The target is a phosphoesterase from Tumebacillus, or possibly one domain of it. Its binding site is a β-strand that can pair with a strand of the binder, flanked by loops and short helices. The binder is an 84-residue minibinder.

Target sequence: MTSANLFANASSAPGESEQVAQGDRALRVLVISDTHGRTDRVQQVVRQVGRYDVMMHAGDHAGDVLDHYPRAVAVCGNCDDPASAATEQELDLLGLKALLVHGHTLNVKTTALPLYYRAAERNAQLVVFGHTHTPTLSVEDDRVLLNPGSLSYPRGYTVCTYCVLDLTRTAEGRVEAEFVYYTLDGDRIPAFDLKKTWDLS

Starting binder sequence: SRLRRLIAEINARAARGEPLENPALGRMSVQRIDIVPGPDGSDLFVVVFSAGDRRLAQLISEAELRGLLEHGDIAPFEPSLARR

Predicted starting complex, target first:
């Protein structure tokens, strides 16, 4: 079976998709995590993606990007020097509030509940996290939790991955986000495809 | 085939309302599982867990799928494996 749209994503609101005003602002976000010294793989991914506006790195190791990519925003993971970056970052992505954390202090390997509580506390509609080395995309109402996986050590028998997030914002304040996952080799994983809309007006 | 049988068994368990847990969903009861092949030439799968309004996609190996059937969740693959 080959279905790219297992999610009830943007198509769950067809009238909104068809009525999206011509967006005049766009943002491309490259999301990576758990690179563990593999700066060669970060470089490979950057070459494969070509253009991006922001790089989000969810930790382990923040130093793999911060001194090399001026558009990178990173957080410390459990394997990072604690002085290398903040433990959390909040980003404004065309009005969408995003929280960037590694997750090791929020028990994400055991349960996502502390992560959901932290996101609600910060009023974040997008949460980017790492630590588990497992590509994970969770959607509930107005909140998306995104783990891009690892570029170093995939969990178990999985592969190294990253995520590209393309946002557009209309004059009316609707933000549409498209999430696409790729293997390290640049192969799209269509079953992860998600299109989600927020009404921020 | 053996794989189709495994998928059918997992879906039947979910349809019966038997507990299927995934730590990334907290303690939500999974109502539906959709499974498609992952990257070509691999034994990996994209598994979409549905629980109420929440959807969760993960890339999962055949071994992890067997663990889901045998133990009712992903976590018993091992807490030690989850730390990675």
């Amino acid at each position: 079976m080959t279905s790219a749209n297992l999610f009830a994503n943007a198509s769950s609101a067809p009238g909104e998709s068809e009525q999206v005003a011509q967006g005049d602002r766009a943002l491309r976000v490259l999301v990576i995590s758990d690179t563990h010294g593999r700066t060669d793989r970060v470089q490979q991914v950057v070459r494969q993606v070509g253009r991006y506006d922001v790089m989000m790195h969810a930790g382990d190791h923040a130093g793999d990007v911060l001194d090399h990519y001026p558009r990178a925003v990173a957080v410390c993971g459990n394997c990072d020097d604690p002085a290398s970056a903040a433990t959390e970052q909040e980003l404004d992505l065309l009005g969408l509030k995003a929280l960037l954390v590694h997750g090791h202090t929020l028990n994400v390997k055991t349960t996502a509940l502390p992560l959901y509580y932290r996101a609600a506390e910060r009023n974040a509609q997008l949460v980017v996290f790492g630590h588990t080395h497992t590509p994970t995309l969770s959607v509930e109402d107005d909140r998306v939790l995104l783990n891009p996986g690892s570029l170093s050590y995939p969990r178990g028998y999985t592969v190294c991955t990253y995520c590209v997030l393309d946002l557009t914002r209309t004059a009316e304040g609707r933000v549409e986000a498209e999430f696409v996952y790729y293997t390290l080799d640049g192969d799209r994983i269509p079953a992860f495809d998600l299109k989600k809309t927020w009404d921020l007006s | 085939s053996r794989l189709r049988r495994l998928i059918a068994e997992i879906n039947a368990r979910a349809a019966r309302g038997e507990p299927l847990e995934n730590p990334a969903l907290g303690r939500m009861s999974v109502q539906r599982i959709d499974i498609v092949p992952g990257p070509d030439g691999s034994d990996l799968f994209v598994v979409v867990f549905s629980a109420g309004d929440r959807r969760l996609a993960q890339l999962i190996s055949e071994a992890e799928l067997r663990g889901l059937l045998e133990h009712g969740d992903i976590a018993p693959f091992e807490p030690s494996l989850a730390r990675r």

Binding has not been measured; every structure and outcome here is a computed prediction. Each trial is compared with the running best, initially the starting binder.

## Trial 1: Ala82

Q: Binder Ala82, in the tail loop, has no stable contact with the target. What does Ala82 to Gln do?

A: Predicted binding is unchanged. The longer, polar side chain finds no partner either, and alanine stays.

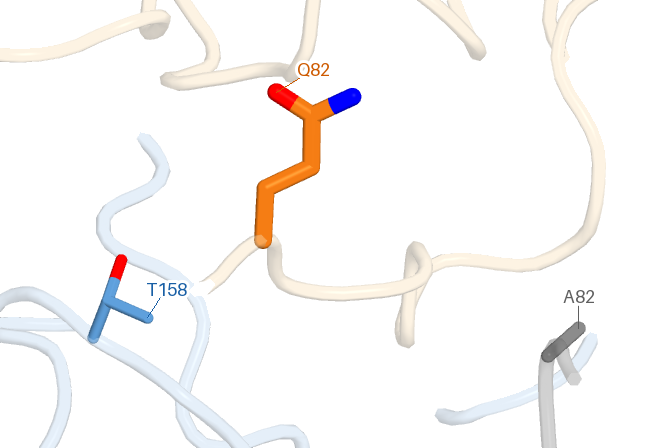
Ala82 to Gln near target Thr158, with the old side chain gray, the new one orange and the target blue. Only one of the repeated predictions is pictured each time, with dashes for its possible hydrogen bonds; the text counts only contacts that most of the models share.

## Trial 2: Pro23

Q: Binder loop residue Pro23 grazes target Thr110, Thr111 and Ala112. Does Pro23 to Leu matter?

A: The predicted effect is neutral. The binder shifts and leucine makes no lasting contact, suggesting those light touches contribute little. Proline stays.

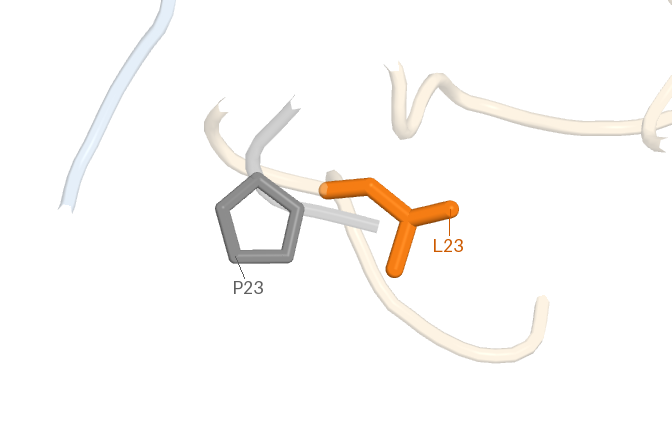
Pro23 to Leu, with no target residue close enough to show.

## Trial 3: Gln58

Q: Gln58, on the binder's third strand, lies against target Thr136 and hydrogen-bonds to it. What follows from Gln58 to Asn?

A: Predicted binding is greatly reduced, so glutamine stays. The variant cannot be placed reliably on the target. Asparagine keeps the amide but is one carbon shorter, so reach may matter here.

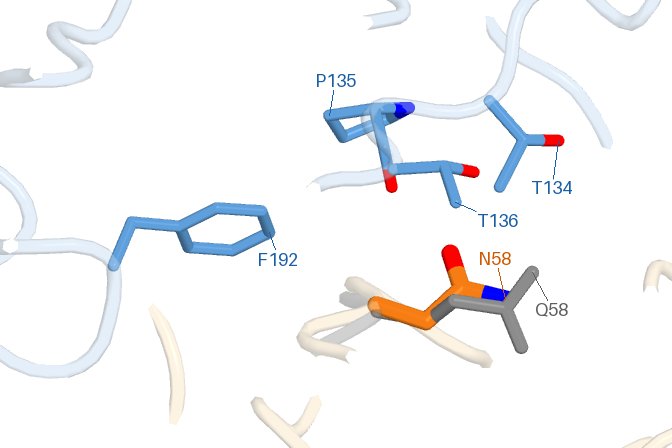
Gln58 to Asn beside target Thr134, Pro135 and Thr136.

## Trial 4: Arg84

Q: Arg84 ends the binder's tail and has no regular target partner. What about Arg84 to Ile?

A: It performs about the same in silico and is not kept. Isoleucine also stays free of the target, probably why losing the charge matters little.

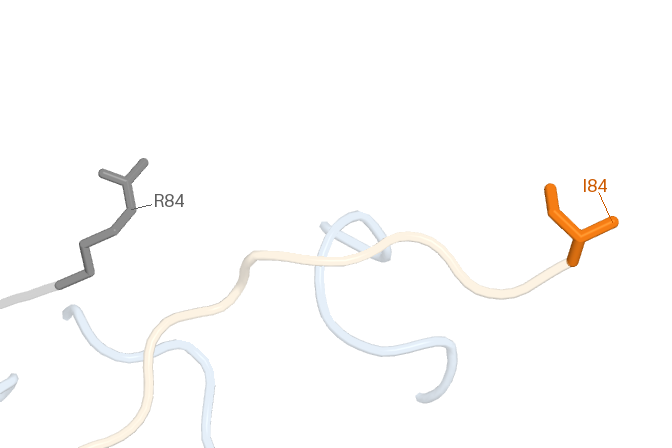
Arg84 to Ile, with no target residue in range.

## Trial 5: Val46

Q: Val46, on the binder's second strand, rests against target Ala191 and Phe192. How does Val46 to Met fare?

A: The predicted effect is strongly negative, and valine remains. No trustworthy bound structure emerges, but methionine's long, flexible chain may fit poorly where compact valine sits.

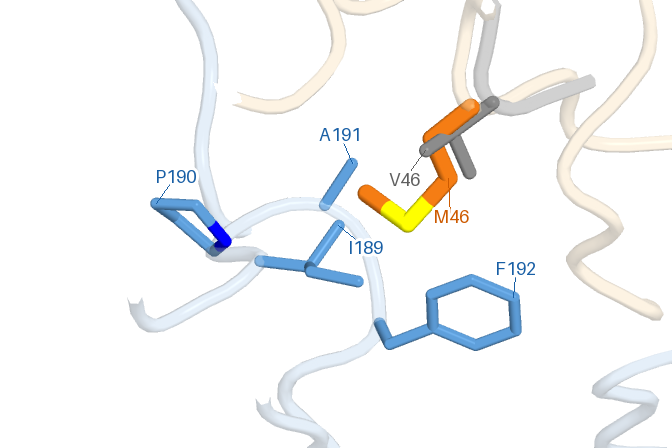
Val46 to Met, overlaid on the earlier complex near target Ala191 and Phe192.

## Trial 6: Pro23

Q: Binder Pro23 only brushes target Thr110 through Ala112. Does adding a charge, with Pro23 to Glu, change anything?

A: Predicted binding stays level, and proline is retained. Glutamate just skims target Thr110 and Thr111, so this position seems peripheral.

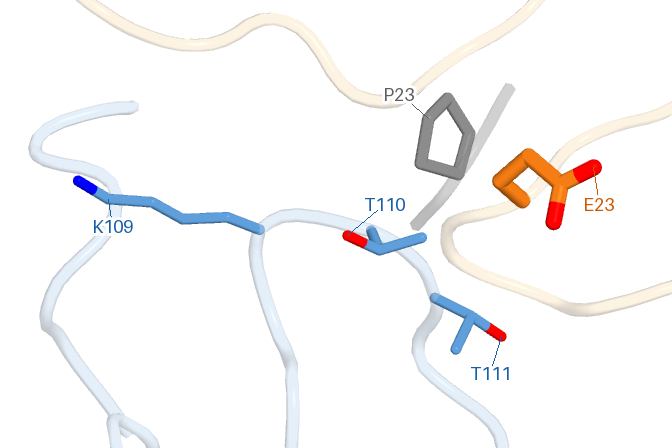
Pro23 to Glu near target Lys109, Thr110 and Thr111.

## Trial 7: Gln58

Q: Binder Gln58 offers its amide to target Thr136. What happens with Gln58 to Asp?

A: The swap is expected to hurt and is dropped. The variant's placement is uncertain. Aspartate and asparagine are both short, which points to length more than charge.

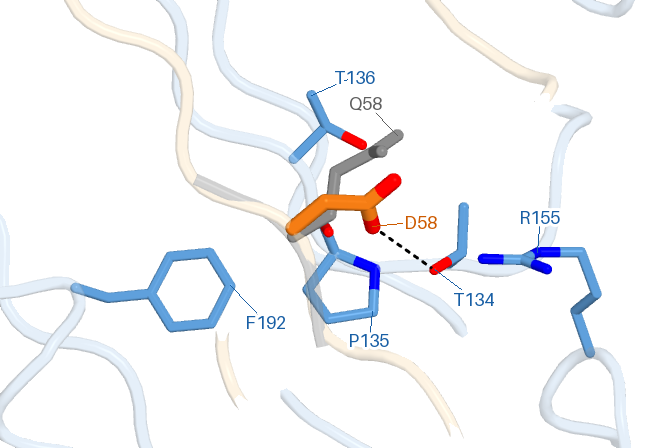
Gln58 to Asp near target Thr134, Thr136 and Arg155.

## Trial 8: Val46

Q: Binder Val46 meets target Ala191 and Phe192 with a branched side chain. What of Val46 to Ile, which keeps the branch and adds a carbon?

A: It underperforms in silico, so valine stays. There is no dependable complex to inspect, but with methionine also disfavored, space here is probably tight.

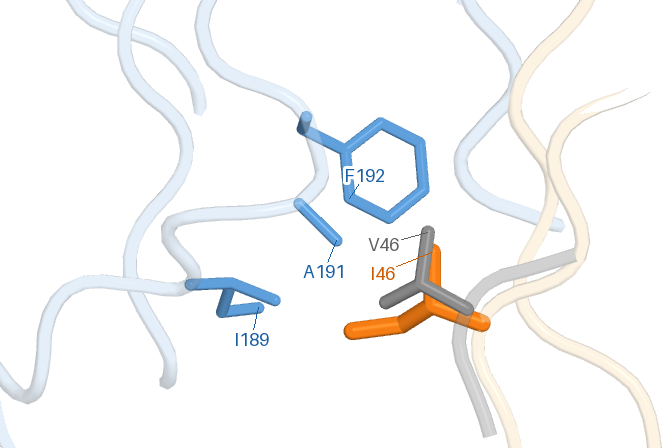
Val46 to Ile beside target Ile189, Ala191 and Phe192.

## Trial 9: Leu44

Q: Leu44, on the binder's second strand, leans on the target loop at Tyr157, Thr158 and Val159. What does Leu44 to His do?

A: Predicted binding is greatly improved, making this the running best. The binder repositions, with histidine against target Thr158 and Val159. Binder Gln58 now reaches target Thr134, and binder Leu59 reaches target Val159. A flat, polar ring may suit this loop's backbone and hydroxyl groups better than a purely hydrophobic chain.

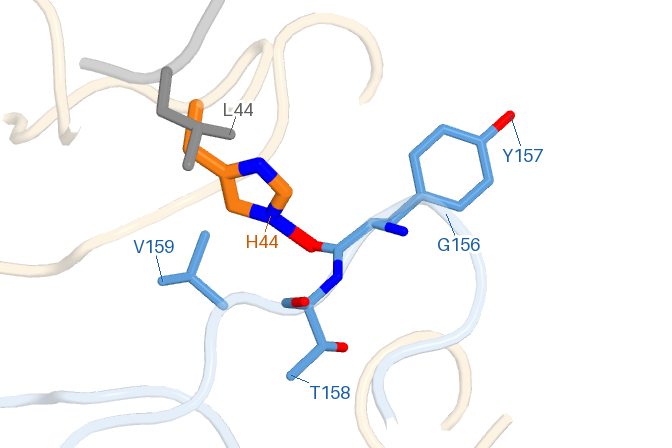
Leu44 to His beside target Tyr157, Thr158 and Val159.

## Trial 10: Asp53

Q: Binder loop residue Asp53 lightly touches target Val139. Does Asp53 to Glu, the same charge on a longer chain, matter?

A: The predicted effect is positive, and Glu53 joins the running best. Its own contact remains faint, but the binder shifts: its Arg32, Asp34 and Val48 settle against target Ala191, while its Pro39 leaves target Thr183 and Ile189. The benefit is probably indirect.

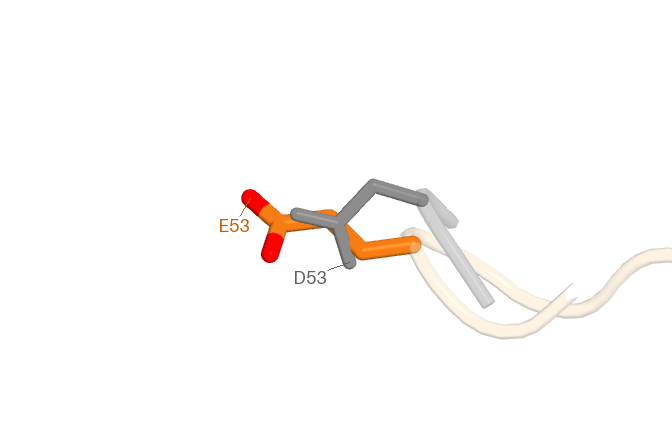
Asp53 to Glu, with no target residue near enough to draw.

## Trial 11: Leu59

Q: Leu59, on the binder's third strand, contacts target Pro135, Val159 and Phe192, and shares a backbone hydrogen bond with that proline. What happens with Leu59 to Gly?

A: Predicted binding is essentially unchanged, and leucine stays. The backbone bond survives, while the side-chain packing goes, as does binder Gln58's hydrogen bond to target Thr136. The contacts do not explain this tolerance.

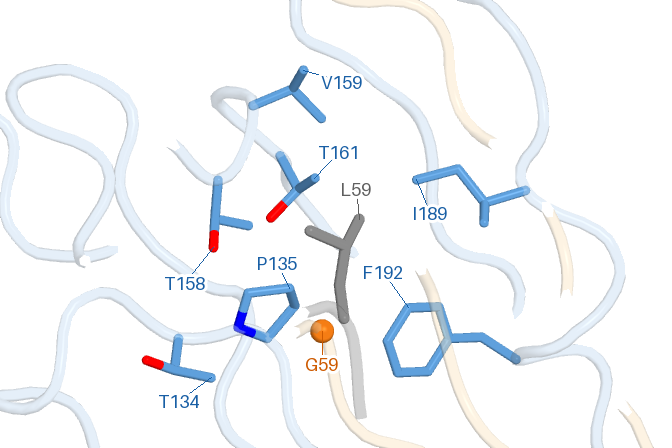
Leu59 to Gly among target Pro135, Val159 and Phe192.

## Trial 12: Leu6 and Ser80

Q: Neither Leu6, in the binder's first helix, nor Ser80, in its third, holds a target contact. What do Leu6 to Arg and Ser80 to Leu do together?

A: The pair outperforms the running best in silico, and both are carried forward. Arg6 stays off the target, while Leu80 meets target Thr136. Binder Pro79 gains contact with target Thr110 and a backbone hydrogen bond with target Ala112. Added hydrophobic packing is a plausible reason, but neither swap is tested alone.

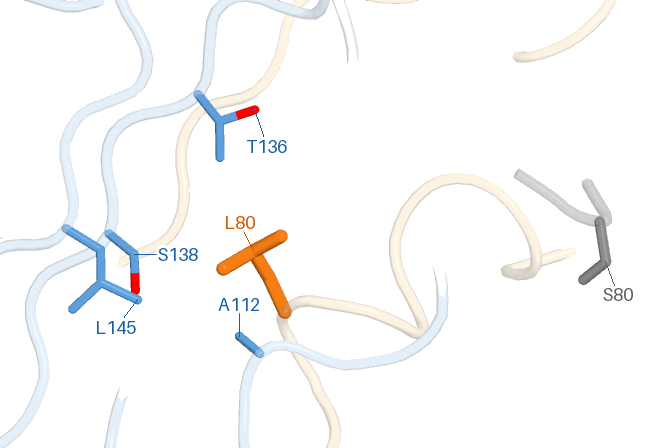
Ser80 to Leu near target Ala112, Thr136, Ser138 and Leu145.

## Trial 13: Arg32

Q: Arg32, on the binder's first strand, lies along target Pro190 and Ala191. How does Arg32 to Asn compare?

A: It is expected to hurt badly, so arginine stays. Asparagine makes no stable contact, and binder Asp34 loses its packing and hydrogen bond with target Ala191. Binder Val36 trades target Val159 for Ala191. Arginine's length likely helps seat this strand.

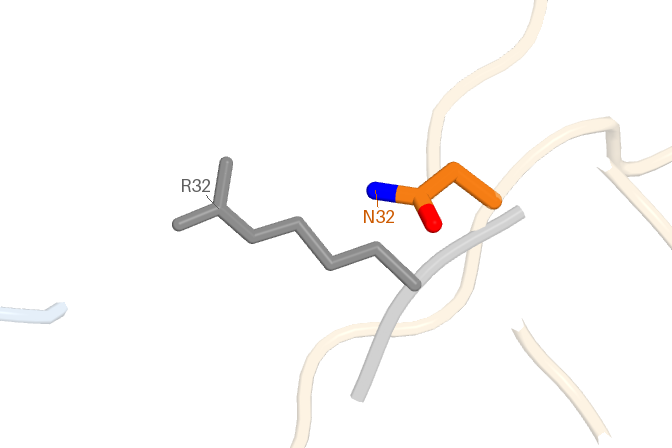
Arg32 to Asn, with no target residue within drawing distance.

## Trial 14: Phe49 and Arg83

Q: Binder Phe49, on the second strand, has no firm target contact, while tail residue Arg83 rests against target Glu140 in a salt bridge. What comes of Phe49 to Leu with Arg83 to Ala?

A: The predicted effect is neutral, and neither is kept. Leu49 finds no partner, Ala83 grazes target Leu113, and binder Ala82 loses its contact there. Binder Arg84 takes over the salt bridge, which may compensate.

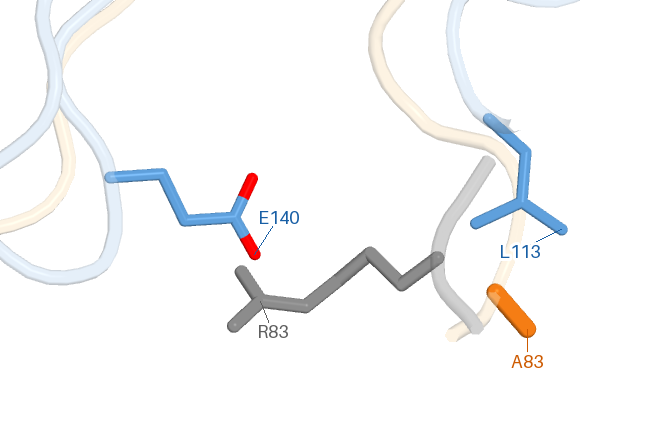
Arg83 to Ala near target Leu113 and Glu140.

## Trial 15: Leu80

Q: Binder Leu80 sits against target Thr136. What does an aromatic ring do here, in Leu80 to Tyr?

A: The variant roughly matches the running best in silico, so leucine stays. Tyrosine touches target Ala112 and Phe129 as well as Thr136, and binder Pro79 exchanges target Lys109 for Thr111. There seems to be room for a ring, but little reward.

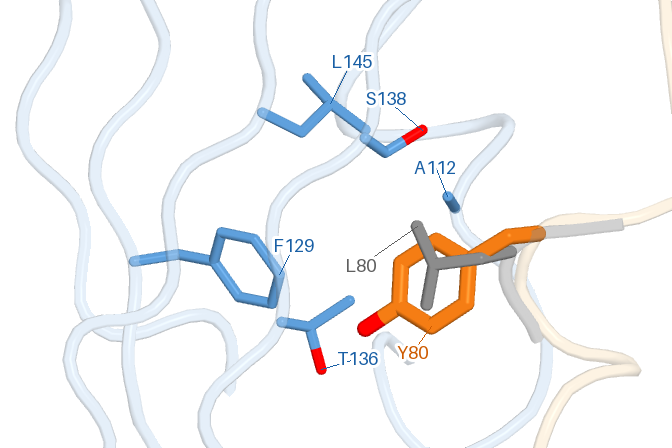
Leu80 to Tyr among target Ala112, Phe129 and Thr136.

## Trial 16: Glu53

Q: Binder Glu53 only skims target Val139. With binder Arg6 and Leu80 now present, what does Glu53 to Asp do?

A: Predicted binding is reduced, and glutamate stays. Aspartate skims the same residue and binder Val36 gains contact with target Ala191, but binder Arg32 and Asp34 lose their hold on that alanine. This echoes trial 10, supporting an indirect role for the longer chain.

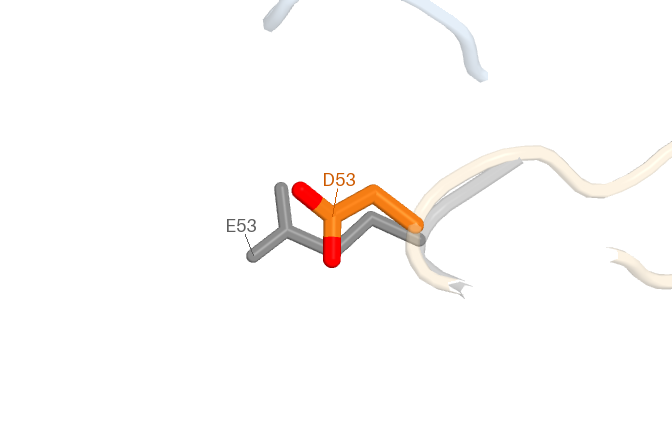
Glu53 to Asp, with no target residue close enough to appear.

## Trial 17: Asp34

Q: Asp34, on the binder's first strand, touches target Ala191 and hydrogen-bonds to its backbone. What about Asp34 to Glu?

A: Predicted binding is unchanged, and aspartate remains. Glutamate keeps both interactions and also reaches target Ile189 and Pro190. Binder Arg55 gains a hydrogen bond to the backbone of target Asp193, while binder Arg83 loses its salt bridge to target Glu140. These changes may cancel.

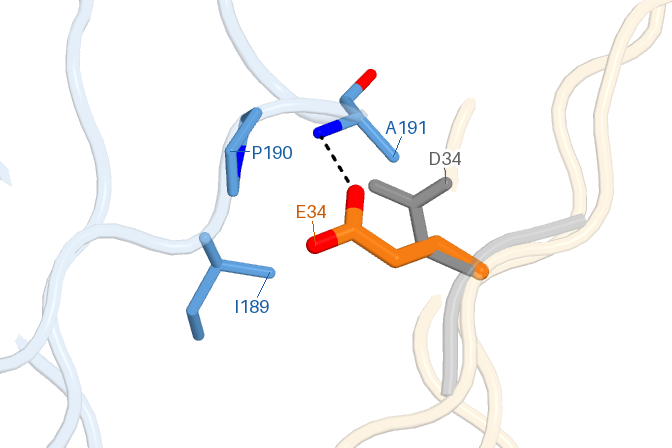
Asp34 to Glu beside target Ile189, Pro190 and Ala191.

## Trial 18: Ala82

Q: Binder Ala82 now rests against target Leu113. How does Ala82 to Arg fare?

A: It is expected neither to help nor to hurt, so alanine stays. Arginine only brushes that leucine, suggesting the contact is minor.

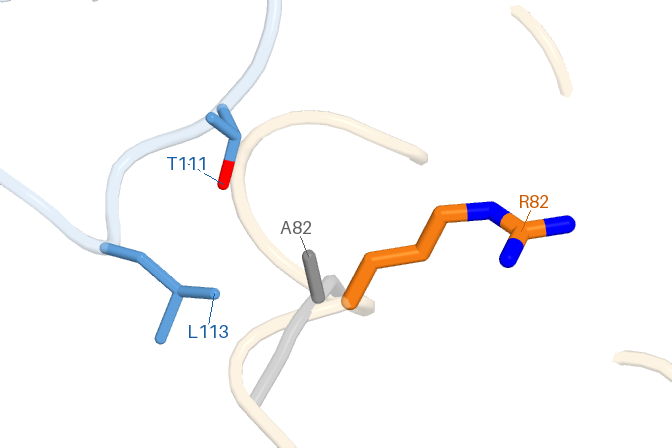
Ala82 to Arg near target Thr111 and Leu113.

## What the predictions favor

The overall best design comes from trial 12 and far outperforms the start in silico, with a confidently modelled interface. It carries Leu6 to Arg, Leu44 to His, Asp53 to Glu and Ser80 to Leu.

Final binder sequence: SRLRRRIAEINARAARGEPLENPALGRMSVQRIDIVPGPDGSDHFVVVFSAGERRLAQLISEAELRGLLEHGDIAPFEPLLARR

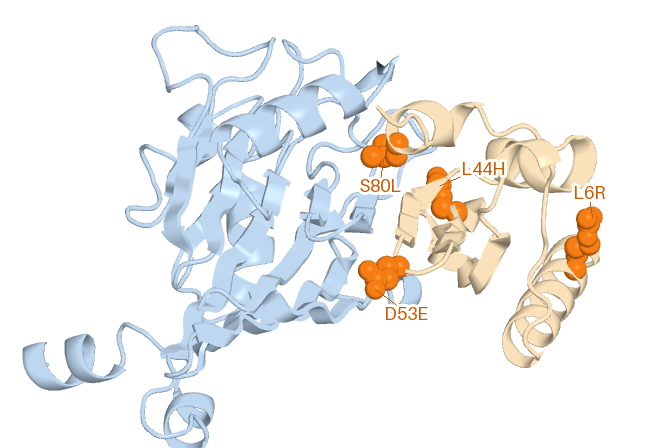
The final complex, with the target pale blue, the binder pale orange and side chains that differ from the start as orange spheres.

The modelled interface centers on strand pairing: the backbones of binder Arg55, Ala57 and Leu59 bond to those of target Val139, Leu137 and Pro135. Nearby, binder arginines form salt bridges with target Glu140 and Asp141.

Around this core, the predictions favor histidine over leucine at binder position 44, where in the final design it hydrogen-bonds to the backbone of target Tyr157 and Thr158. They favor the reach of binder Gln58 beside target Thr136, compact binder Val46 against target Ala191 and Phe192, and long binder Arg32 along target Pro190 and Ala191. Either acidic residue serves at binder position 34, while glutamate is preferred at 53. Binder Leu80 is favored in combination with Arg6, and tyrosine at 80 does about as well.

The swaps to avoid shorten binder positions 32, 53 or 58, or enlarge position 46. Those tried at position 23 and in the tail make little predicted difference, and extra contacts alone do not ensure better predicted binding.